# Fitting a minibinder to a helical face of a Streptomyces anti-anti-sigma factor

The site on this Streptomyces anti-anti-sigma factor posed a mixed chemical problem. Its helices presented a patch of leucines interspersed with small polar residues and bordered by arginines, so a binder had to cover a greasy surface while living beside groups that prefer water. All structures and outcomes here were computed, and none was checked by experiment.

Target sequence: MVKRGQTFEEVIPPAVAYSRADGELWVIGLRGHLDPDELDTVEDATEDALVRWTGPLVFDLREVGFCDSSLLNHLLRTARRRNVGIFGGDVTVRRLLELTGADRLLPSHPDLESARAALSTLPRQARP

Starting minibinder, 82 residues: SSLFERLFYGELDFEEIKAEIKKTRAEFEKIKASGELSPLLLMAFKLKGLMMARYIERMEDEKEKAELRKLVDDFMEELRQN

In silico complex, binder last:
């Protein structure tokens, strides 16, 4: 199988499982433990989405093995530029956001449709 | 509002962010000395440090940035040692 812009002898699952429009959202699915090289890939996909999309972004964390401060920092930095939600993070994500008080800045939802409902009622541009 | 909300919205002047950095460092040292530093708490302090570092770099006064950068860099080094 040949992918556009890449050639592989075998398929290796990427840290960004998907990135696409989904109704009025742009959804980015993440996978793995996201070491520094993988986090660079996530940052690149996020920039591509921000260039191509003016509406809200949602990060699907269901397949992320460990969500640490570096990933959360990236998500919070993205939230300065666009309305952002997450879903599928484990309990550590919720506890860390609550402990730091960042949960209002980076809302965590139980599923994609909950995120859609919450984000569809907000202005399309990020808060200043 | 929380420290993260204030950092996010740019609601801290120089004296306020300086005081928050010193307070956060003191809280970390207290928890470390008590033996109660959990992995979750360490992650929370690391996130606080990263957000403070980013806030400082958005400031325009270079003298103020230099002073605050020293404080945050010292804190981030302390966090790395744990």
């Amino acid at each position: 199988m040949v992918k556009r812009g890449q050639t592989f002898e075998e398929v290796i699952p990427p840290a960004v499982a998907y990135s696409r429009a989904d109704g009025e959202l742009w959804v980015i699915g993440l996978r793995g433990h996201l070491d520094p090289d993988e986090l660079d890939t996530v940052e690149d996909a996020t920039e591509d989405a921000l260039v191509r999309w003016t509406g809200p972004l949602v990060f699907d964390l269901r397949e992320v093995g460990f969500c640490d401060s570096s990933l959360l920092n990236h998500l919070l930095r993205t939230a300065r530029r666009r309305n952002v939600g997450i879903f599928g993070g484990d309990v550590t994500v919720r506890r860390l956001l609550e402990l730091t008080g960042a949960d209002r800045l980076l809302p965590s939802h139980p599923d994609l449709e909950s995120a859609r409902a919450a984000l569809s009622t907000l202005p399309r541009q990020a808060r200043p | 509002s929380s420290l993260f909300e204030r950092l996010f919205y740019g609601e801290l002047d120089f004296e306020e962010i300086k005081a928050e950095i010193k307070k956060t460092r003191a809280e970390f040292e207290k928890i470390k000395a008590s033996g109660e530093l959990s992995p979750l708490l360490l992650m929370a302090f690391k996130l606080k440090g990263l957000m403070m570092a980013r806030y400082i770099e958005r400031m325009e006064d270079e003298k103020e940035k230099a002073e605050l950068r020293k404080l945050v860099d010292d804190f981030m080094e302390e966090l790395r040692q744990n």

The binder met the target with two helices. Helix 1 supplied Phe4, Glu5, Phe8 and Tyr9, while helix 3 supplied Leu40, Met43, Ala44, Leu47, Leu50, Arg54 and Arg58. Each round made one change to the binder and compared it with the reference, meaning the best design up to that point.

## Helix 3 beside the target's polar residues

Round 1 changed arginine 58 to tyrosine, which was computed to be neutral. The arginine had rested against the target's Arg80, putting like charges close together. Tyrosine stayed against Arg80 and formed a hydrogen bond with it, and the binder's Phe4, Phe8 and Leu47 picked up contacts elsewhere. This more compatible chemistry brought no clear predicted gain, so the starting design remained the reference.

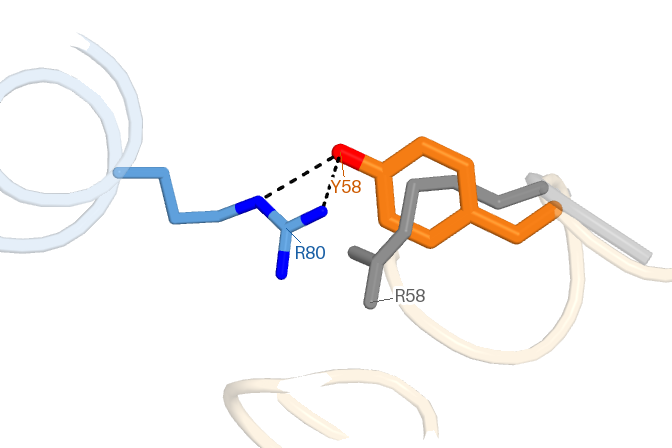
Arginine 58 to tyrosine beside the target's Arg80, with the old side chain in gray, the new one in orange and target residues in blue. In every panel, a dashed line is a polar contact in that particular model; the text follows the consensus of the predictions, so the two can differ.

In round 2, methionine 51 to leucine was computed to be unfavorable. Methionine had only grazed the target's Asn73 and Leu76, yet the leucine variant could not be placed reliably on the target. Such light contacts did not explain the loss, though a flexible, unbranched chain may have fitted this space more easily.

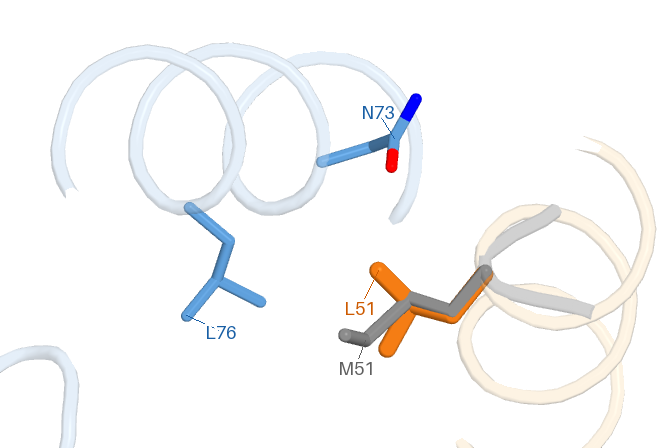
Methionine 51 to leucine, with the target's Asn73 and Leu76.

Round 3 tried leucine 50 to valine, and the computed effect was unfavorable. Leucine had lain against the target's Ser69 and Asn73, whereas valine gave no dependable model of the complex. Valine is shorter and branches next to the backbone, so it may have cost both reach and helix stability.

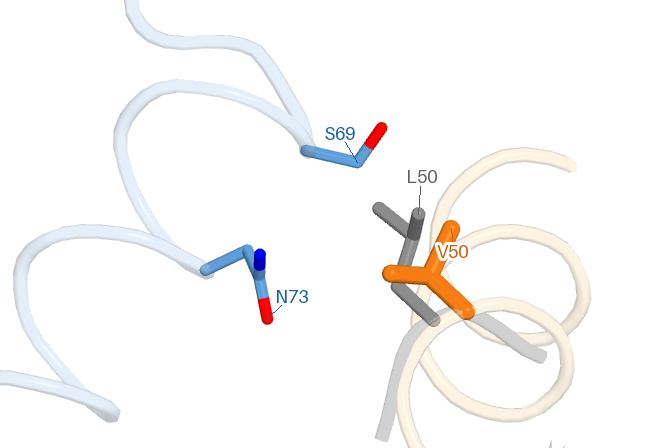
Leucine 50 to valine, near the target's Ser69 and Asn73.

## Helix 1 and the leucine-rich patch

Phenylalanine 4 to leucine, in round 4, was computed to be strongly favorable. The ring had contacted the target's Leu76, Thr100 and Ala102. Leucine kept only Thr100, which the binder's Leu47 now reached as well. A smaller hydrophobic residue may have let the two binder helices settle more comfortably, although the contacts alone did not account for so large a gain. This variant became the reference, and Leu4 was carried forward.

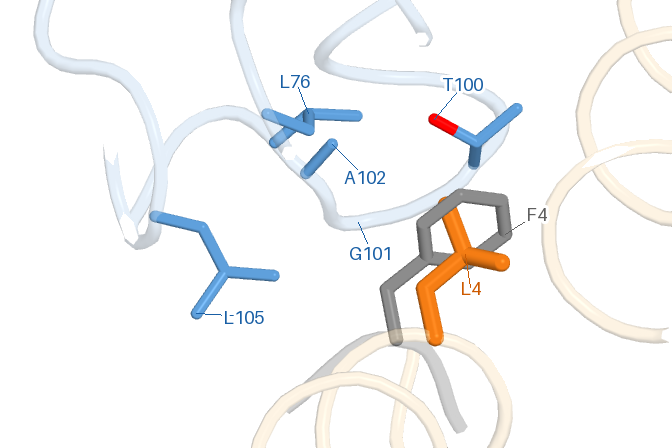
Phenylalanine 4 to leucine, among the target's Leu76, Thr100, Gly101, Ala102 and Leu105.

Round 5 changed leucine 41 to phenylalanine and was computed to be unfavorable. Leucine had just brushed the target's Leu99. The ring pressed more fully against it, and the binder's Leu4 gained contact with the target's Ala102. The added contacts left the decline unexplained, but the rigid ring may have been awkward to accommodate. Leu41 stayed.

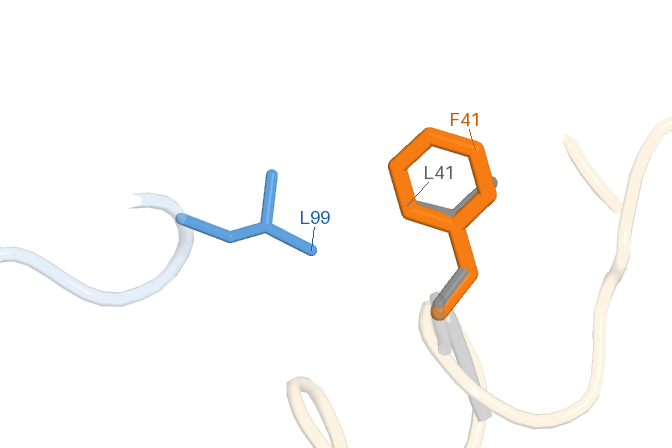
Leucine 41 to phenylalanine, next to the target's Leu99.

For round 6, phenylalanine 8 to valine, the prediction was strongly unfavorable. Phenylalanine had spread across the target's Ala79, Arg80 and Leu105, with its backbone hydrogen bonded to Arg80. With valine, the binder's placement became uncertain. A small side chain probably could not span the surface that the broad ring had covered.

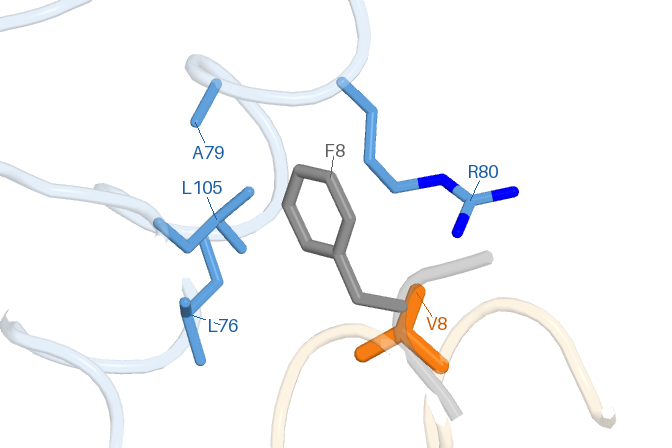
Phenylalanine 8 to valine, with the target's Leu76, Ala79, Arg80 and Leu105.

## The polar and charged borders

Round 7 took methionine 51 to glutamate, a change computed to be strongly unfavorable. Methionine had made only glancing contact with the target's Asn73 and Leu76, and no trustworthy bound arrangement emerged for glutamate. One plausible cost was a charge partly shielded from water beside Leu76. Together with round 2, this suggested that both the shape and the nonpolar character of methionine mattered.

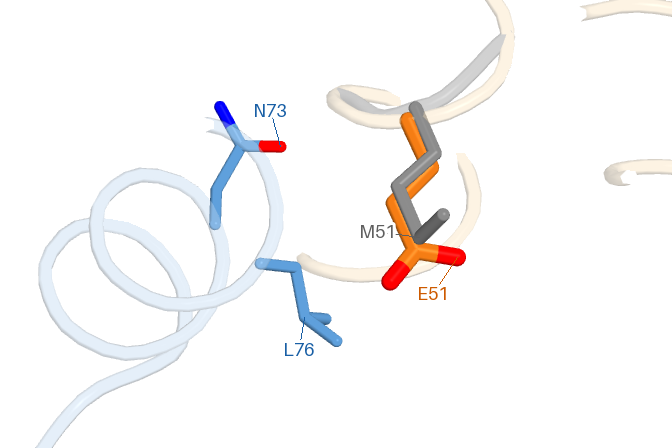
Methionine 51 to glutamate, with the variant laid onto the earlier design's pose beside the target's Asn73 and Leu76.

Leucine 50 to histidine was computed to be unfavorable in round 8. Histidine still lay against the target's Ser69 and Asn73, and the binder's Leu4 gained contact with the target's Ala102. However, the binder's Met43 lost both its backbone hydrogen bond to the target's Ser69 and its contact with Thr92. The polar ring may have shifted the seating of helix 3 enough to disturb a residue two turns away.

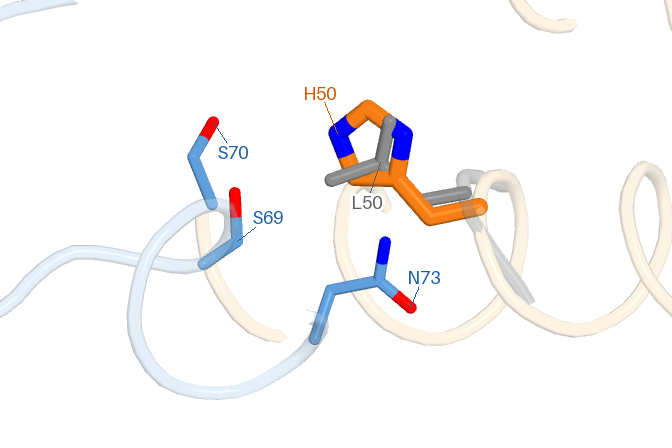
Leucine 50 to histidine, beside the target's Ser69, Ser70 and Asn73.

In round 9, glutamate 5 to methionine had a strongly unfavorable computed effect. Glutamate had formed a salt bridge with the target's Arg104 while leaning on Leu105. The methionine variant had no convincing position on the target. Methionine can offer nonpolar contact but cannot pair with a charge, which pointed to the salt bridge as the likely loss.

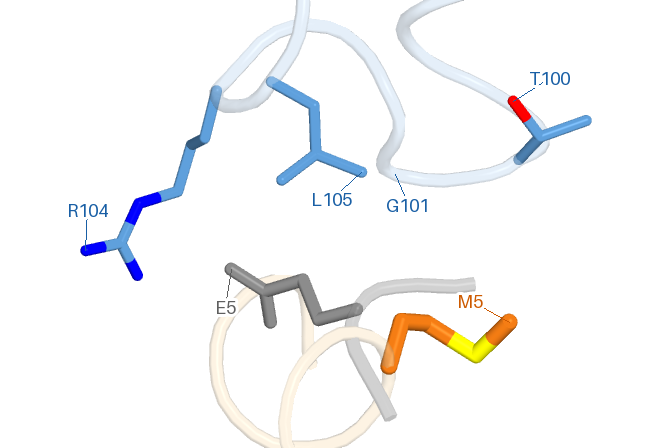
Glutamate 5 to methionine, overlaid on the earlier design's pose with the target's Thr100, Gly101, Arg104 and Leu105.

Round 10 changed arginine 58 to glutamate, and this was computed to be favorable. Where arginine had crowded the target's Arg80 with another positive charge, glutamate formed a salt bridge. The gain came even though the binder's Leu47 lost contact with the target's Thr100. Since tyrosine had removed the repulsion without clear benefit, albeit in an earlier reference, the opposite charge seemed to be what counted. Glu58 joined Leu4 in the new reference.

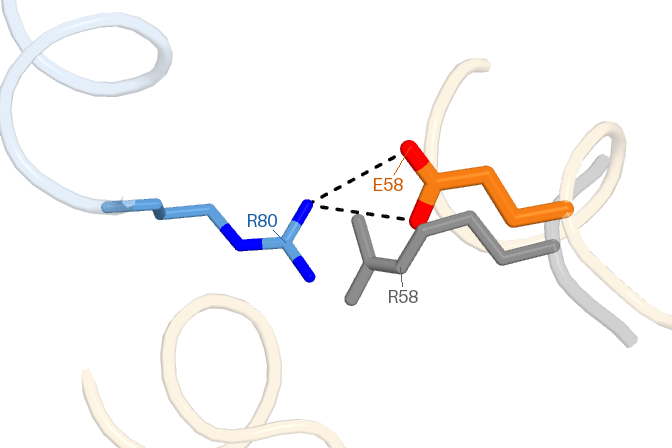
Arginine 58 to glutamate, facing the target's Arg80.

## Around the target's Leu99

Alanine 44 to tryptophan, in round 11, was computed to be strongly unfavorable. Alanine's methyl group had sat against the target's Leu99, and tryptophan reached Thr100 as well. Meanwhile, the binder lost the salt bridge from Glu5 to the target's Arg104 and the backbone hydrogen bond from Met43 to the target's Ser69. The bulky ring probably acted as a wedge, disturbing both binder helices.

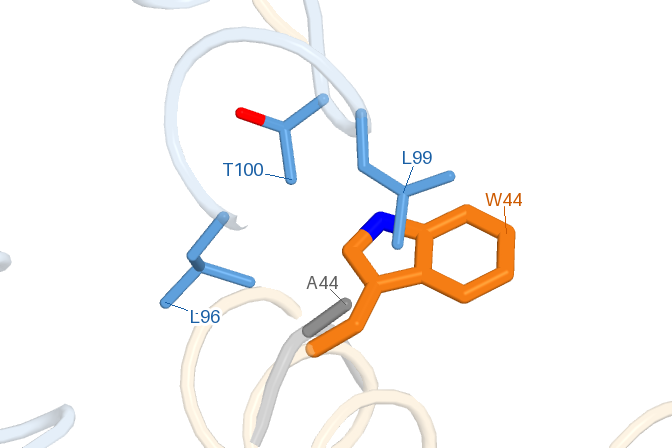
Alanine 44 to tryptophan, with the target's Leu96, Leu99 and Thr100.

Round 12 tried alanine 44 to glycine, which left the prediction essentially unchanged. Without the methyl group, the position only skimmed the target's Leu96, Leu99 and Thr100, while the binder's Leu47 regained contact with Thr100. Alanine's own packing therefore appeared to matter less than its small size. The reference kept Ala44.

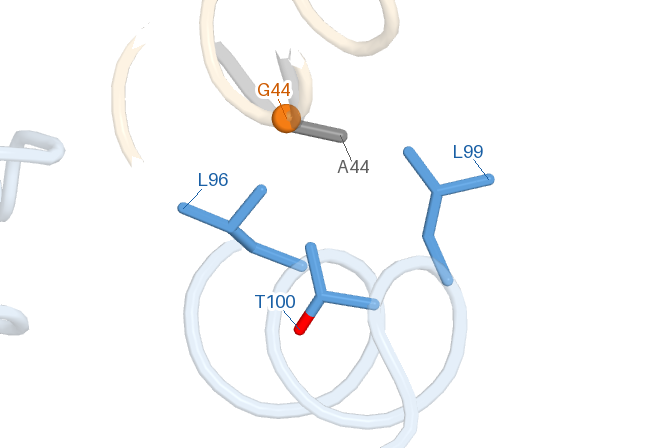
Alanine 44 to glycine, near the target's Leu96, Leu99 and Thr100.

In round 13, leucine 41 to histidine was computed to be neutral. In the current reference, leucine rested on the target's Leu99. Histidine made no consistent contact with the target, while the binder's Lys46 came against the target's Ser69. Contact from position 41 seemed dispensable, which fitted the failure of phenylalanine to help by adding more. The change was not carried forward.

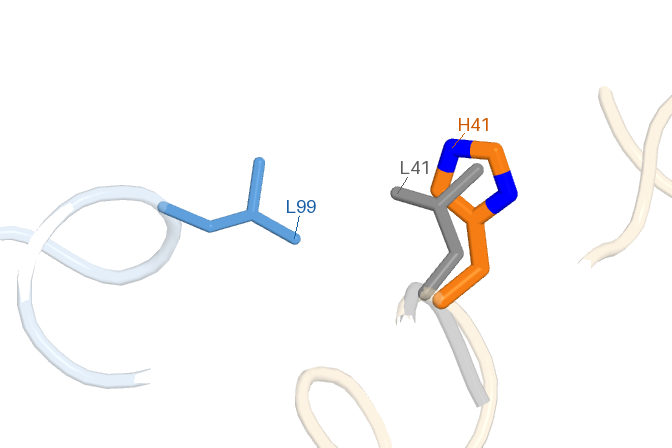
Leucine 41 to histidine, with the target's Leu99.

Round 14, alanine 44 to tyrosine, came out strongly unfavorable in the computation. Tyrosine extended alanine's contact with the target's Leu99 to include Thr100, which the binder's Leu47 also touched. No lost interaction explained the result. Still, both large aromatics had fared badly where glycine was tolerated, suggesting that helix 3 needed to approach the target closely here.

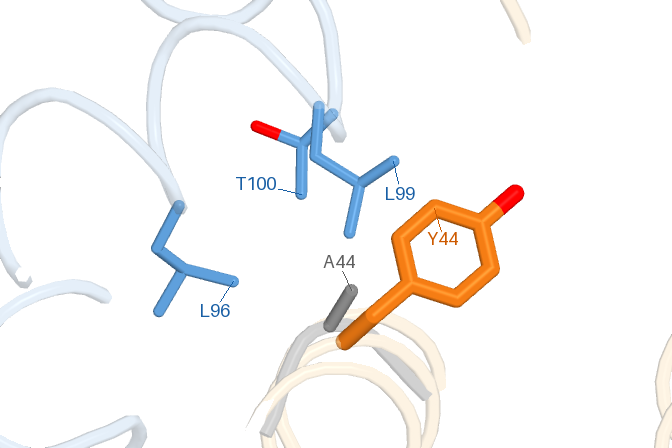
Alanine 44 to tyrosine, beside the target's Leu96, Leu99 and Thr100.

## Along the target from Ser69 to Arg80

Round 15 changed leucine 50 to aspartate and was computed to be unfavorable. Aspartate replaced leucine's packing against the target's Ser69 with a hydrogen bond and stayed in touch with Asn73. As with histidine, the binder's Met43 lost its backbone hydrogen bond to the target's Ser69 and its contact with Thr92. Leucine's length and nonpolar shape apparently seated the helix better than any substitute tried, despite its polar neighbors.

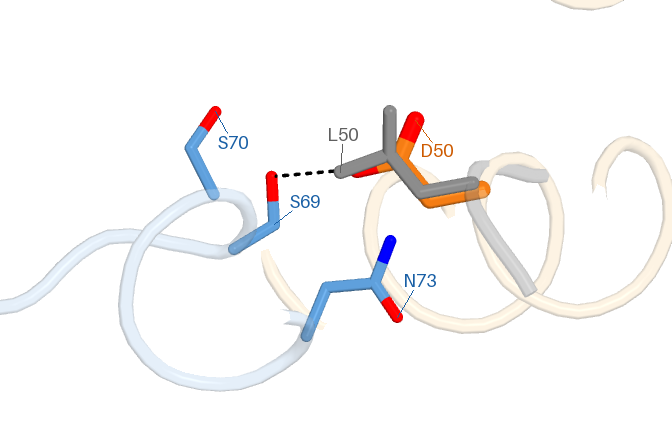
Leucine 50 to aspartate, with the target's Ser69, Ser70 and Asn73.

Arginine 54 to aspartate was computed to be favorable in round 16. Arginine had lain against the target's Arg77, positive beside positive. Aspartate made a salt bridge with Arg77 and a hydrogen bond with the target's Asn73. As at position 58, one helical turn away, turning repulsion into attraction was the likely benefit, perhaps helped by the hydrogen bond. Asp54 entered the reference.

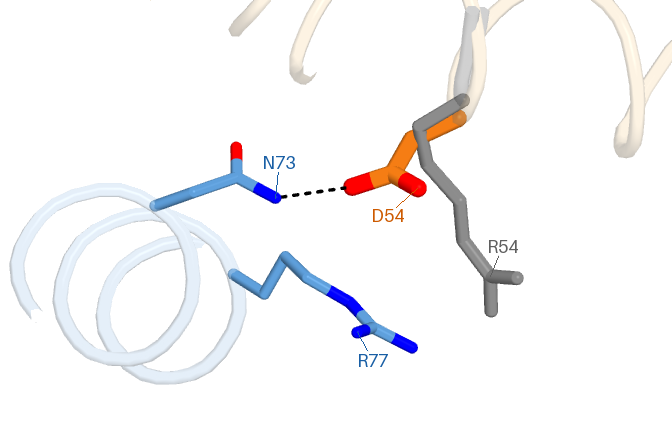
Arginine 54 to aspartate, facing the target's Asn73 and Arg77.

In round 17, phenylalanine 8 to lysine was computed to be strongly unfavorable. The ring had covered the target's Leu76, Ala79, Arg80 and Leu105. Lysine kept the interactions with Arg80 and Leu105 and hydrogen bonded to the backbone of Ala79, but gave up packing against Leu76 and Ala79. The binder's Tyr9 also lost the target's Leu105, and new contacts from the binder's Leu41 and Met51 did not compensate. As with valine, the missing broad hydrophobic face was the probable cause, and Phe8 stayed.

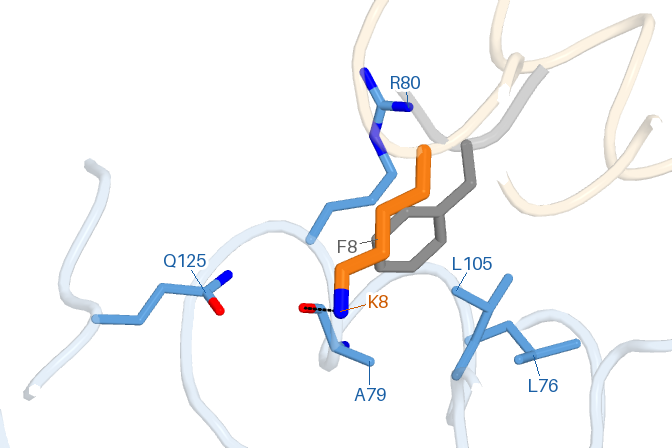
Phenylalanine 8 to lysine, among the target's Leu76, Ala79, Arg80, Leu105 and Gln125.

## The interface as a whole

The best design came from round 16 and combined phenylalanine 4 to leucine, arginine 58 to glutamate and arginine 54 to aspartate. It was computed to be far more favorable than the start, and its interface was predicted with confidence.

Final sequence: SSLLERLFYGELDFEEIKAEIKKTRAEFEKIKASGELSPLLLMAFKLKGLMMADYIEEMEDEKEKAELRKLVDDFMEELRQN

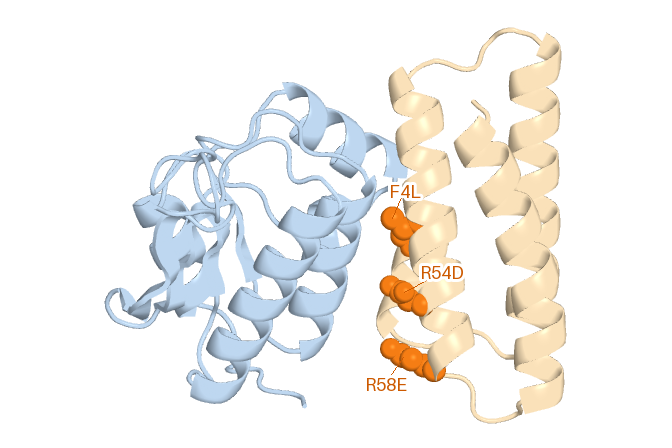
The whole final complex, with the target in pale blue, the binder in pale orange and the side chains that differ from the start as orange spheres.

The predictions favored a binder with a hydrophobic center and acidic edges. On helix 1, that meant leucine over phenylalanine at position 4, a broad ring at position 8, and Glu5 paired with the target's Arg104. On helix 3, it meant keeping Leu50 and Met51, staying small at position 44, and placing Asp54 and Glu58 opposite the target's Arg77 and Arg80. The binder's Tyr9, Leu40, Met43 and Leu47 covered much of the leucine patch, though they were never varied.

The same predictions argued against aromatic bulk at binder position 44, phenylalanine at 41, a small or charged residue at 8, polar replacements at 50 and 51, and arginines facing the target's own. Extra contact alone was a poor guide to predicted binding, which responded better to side chains of the right size and complementary charge.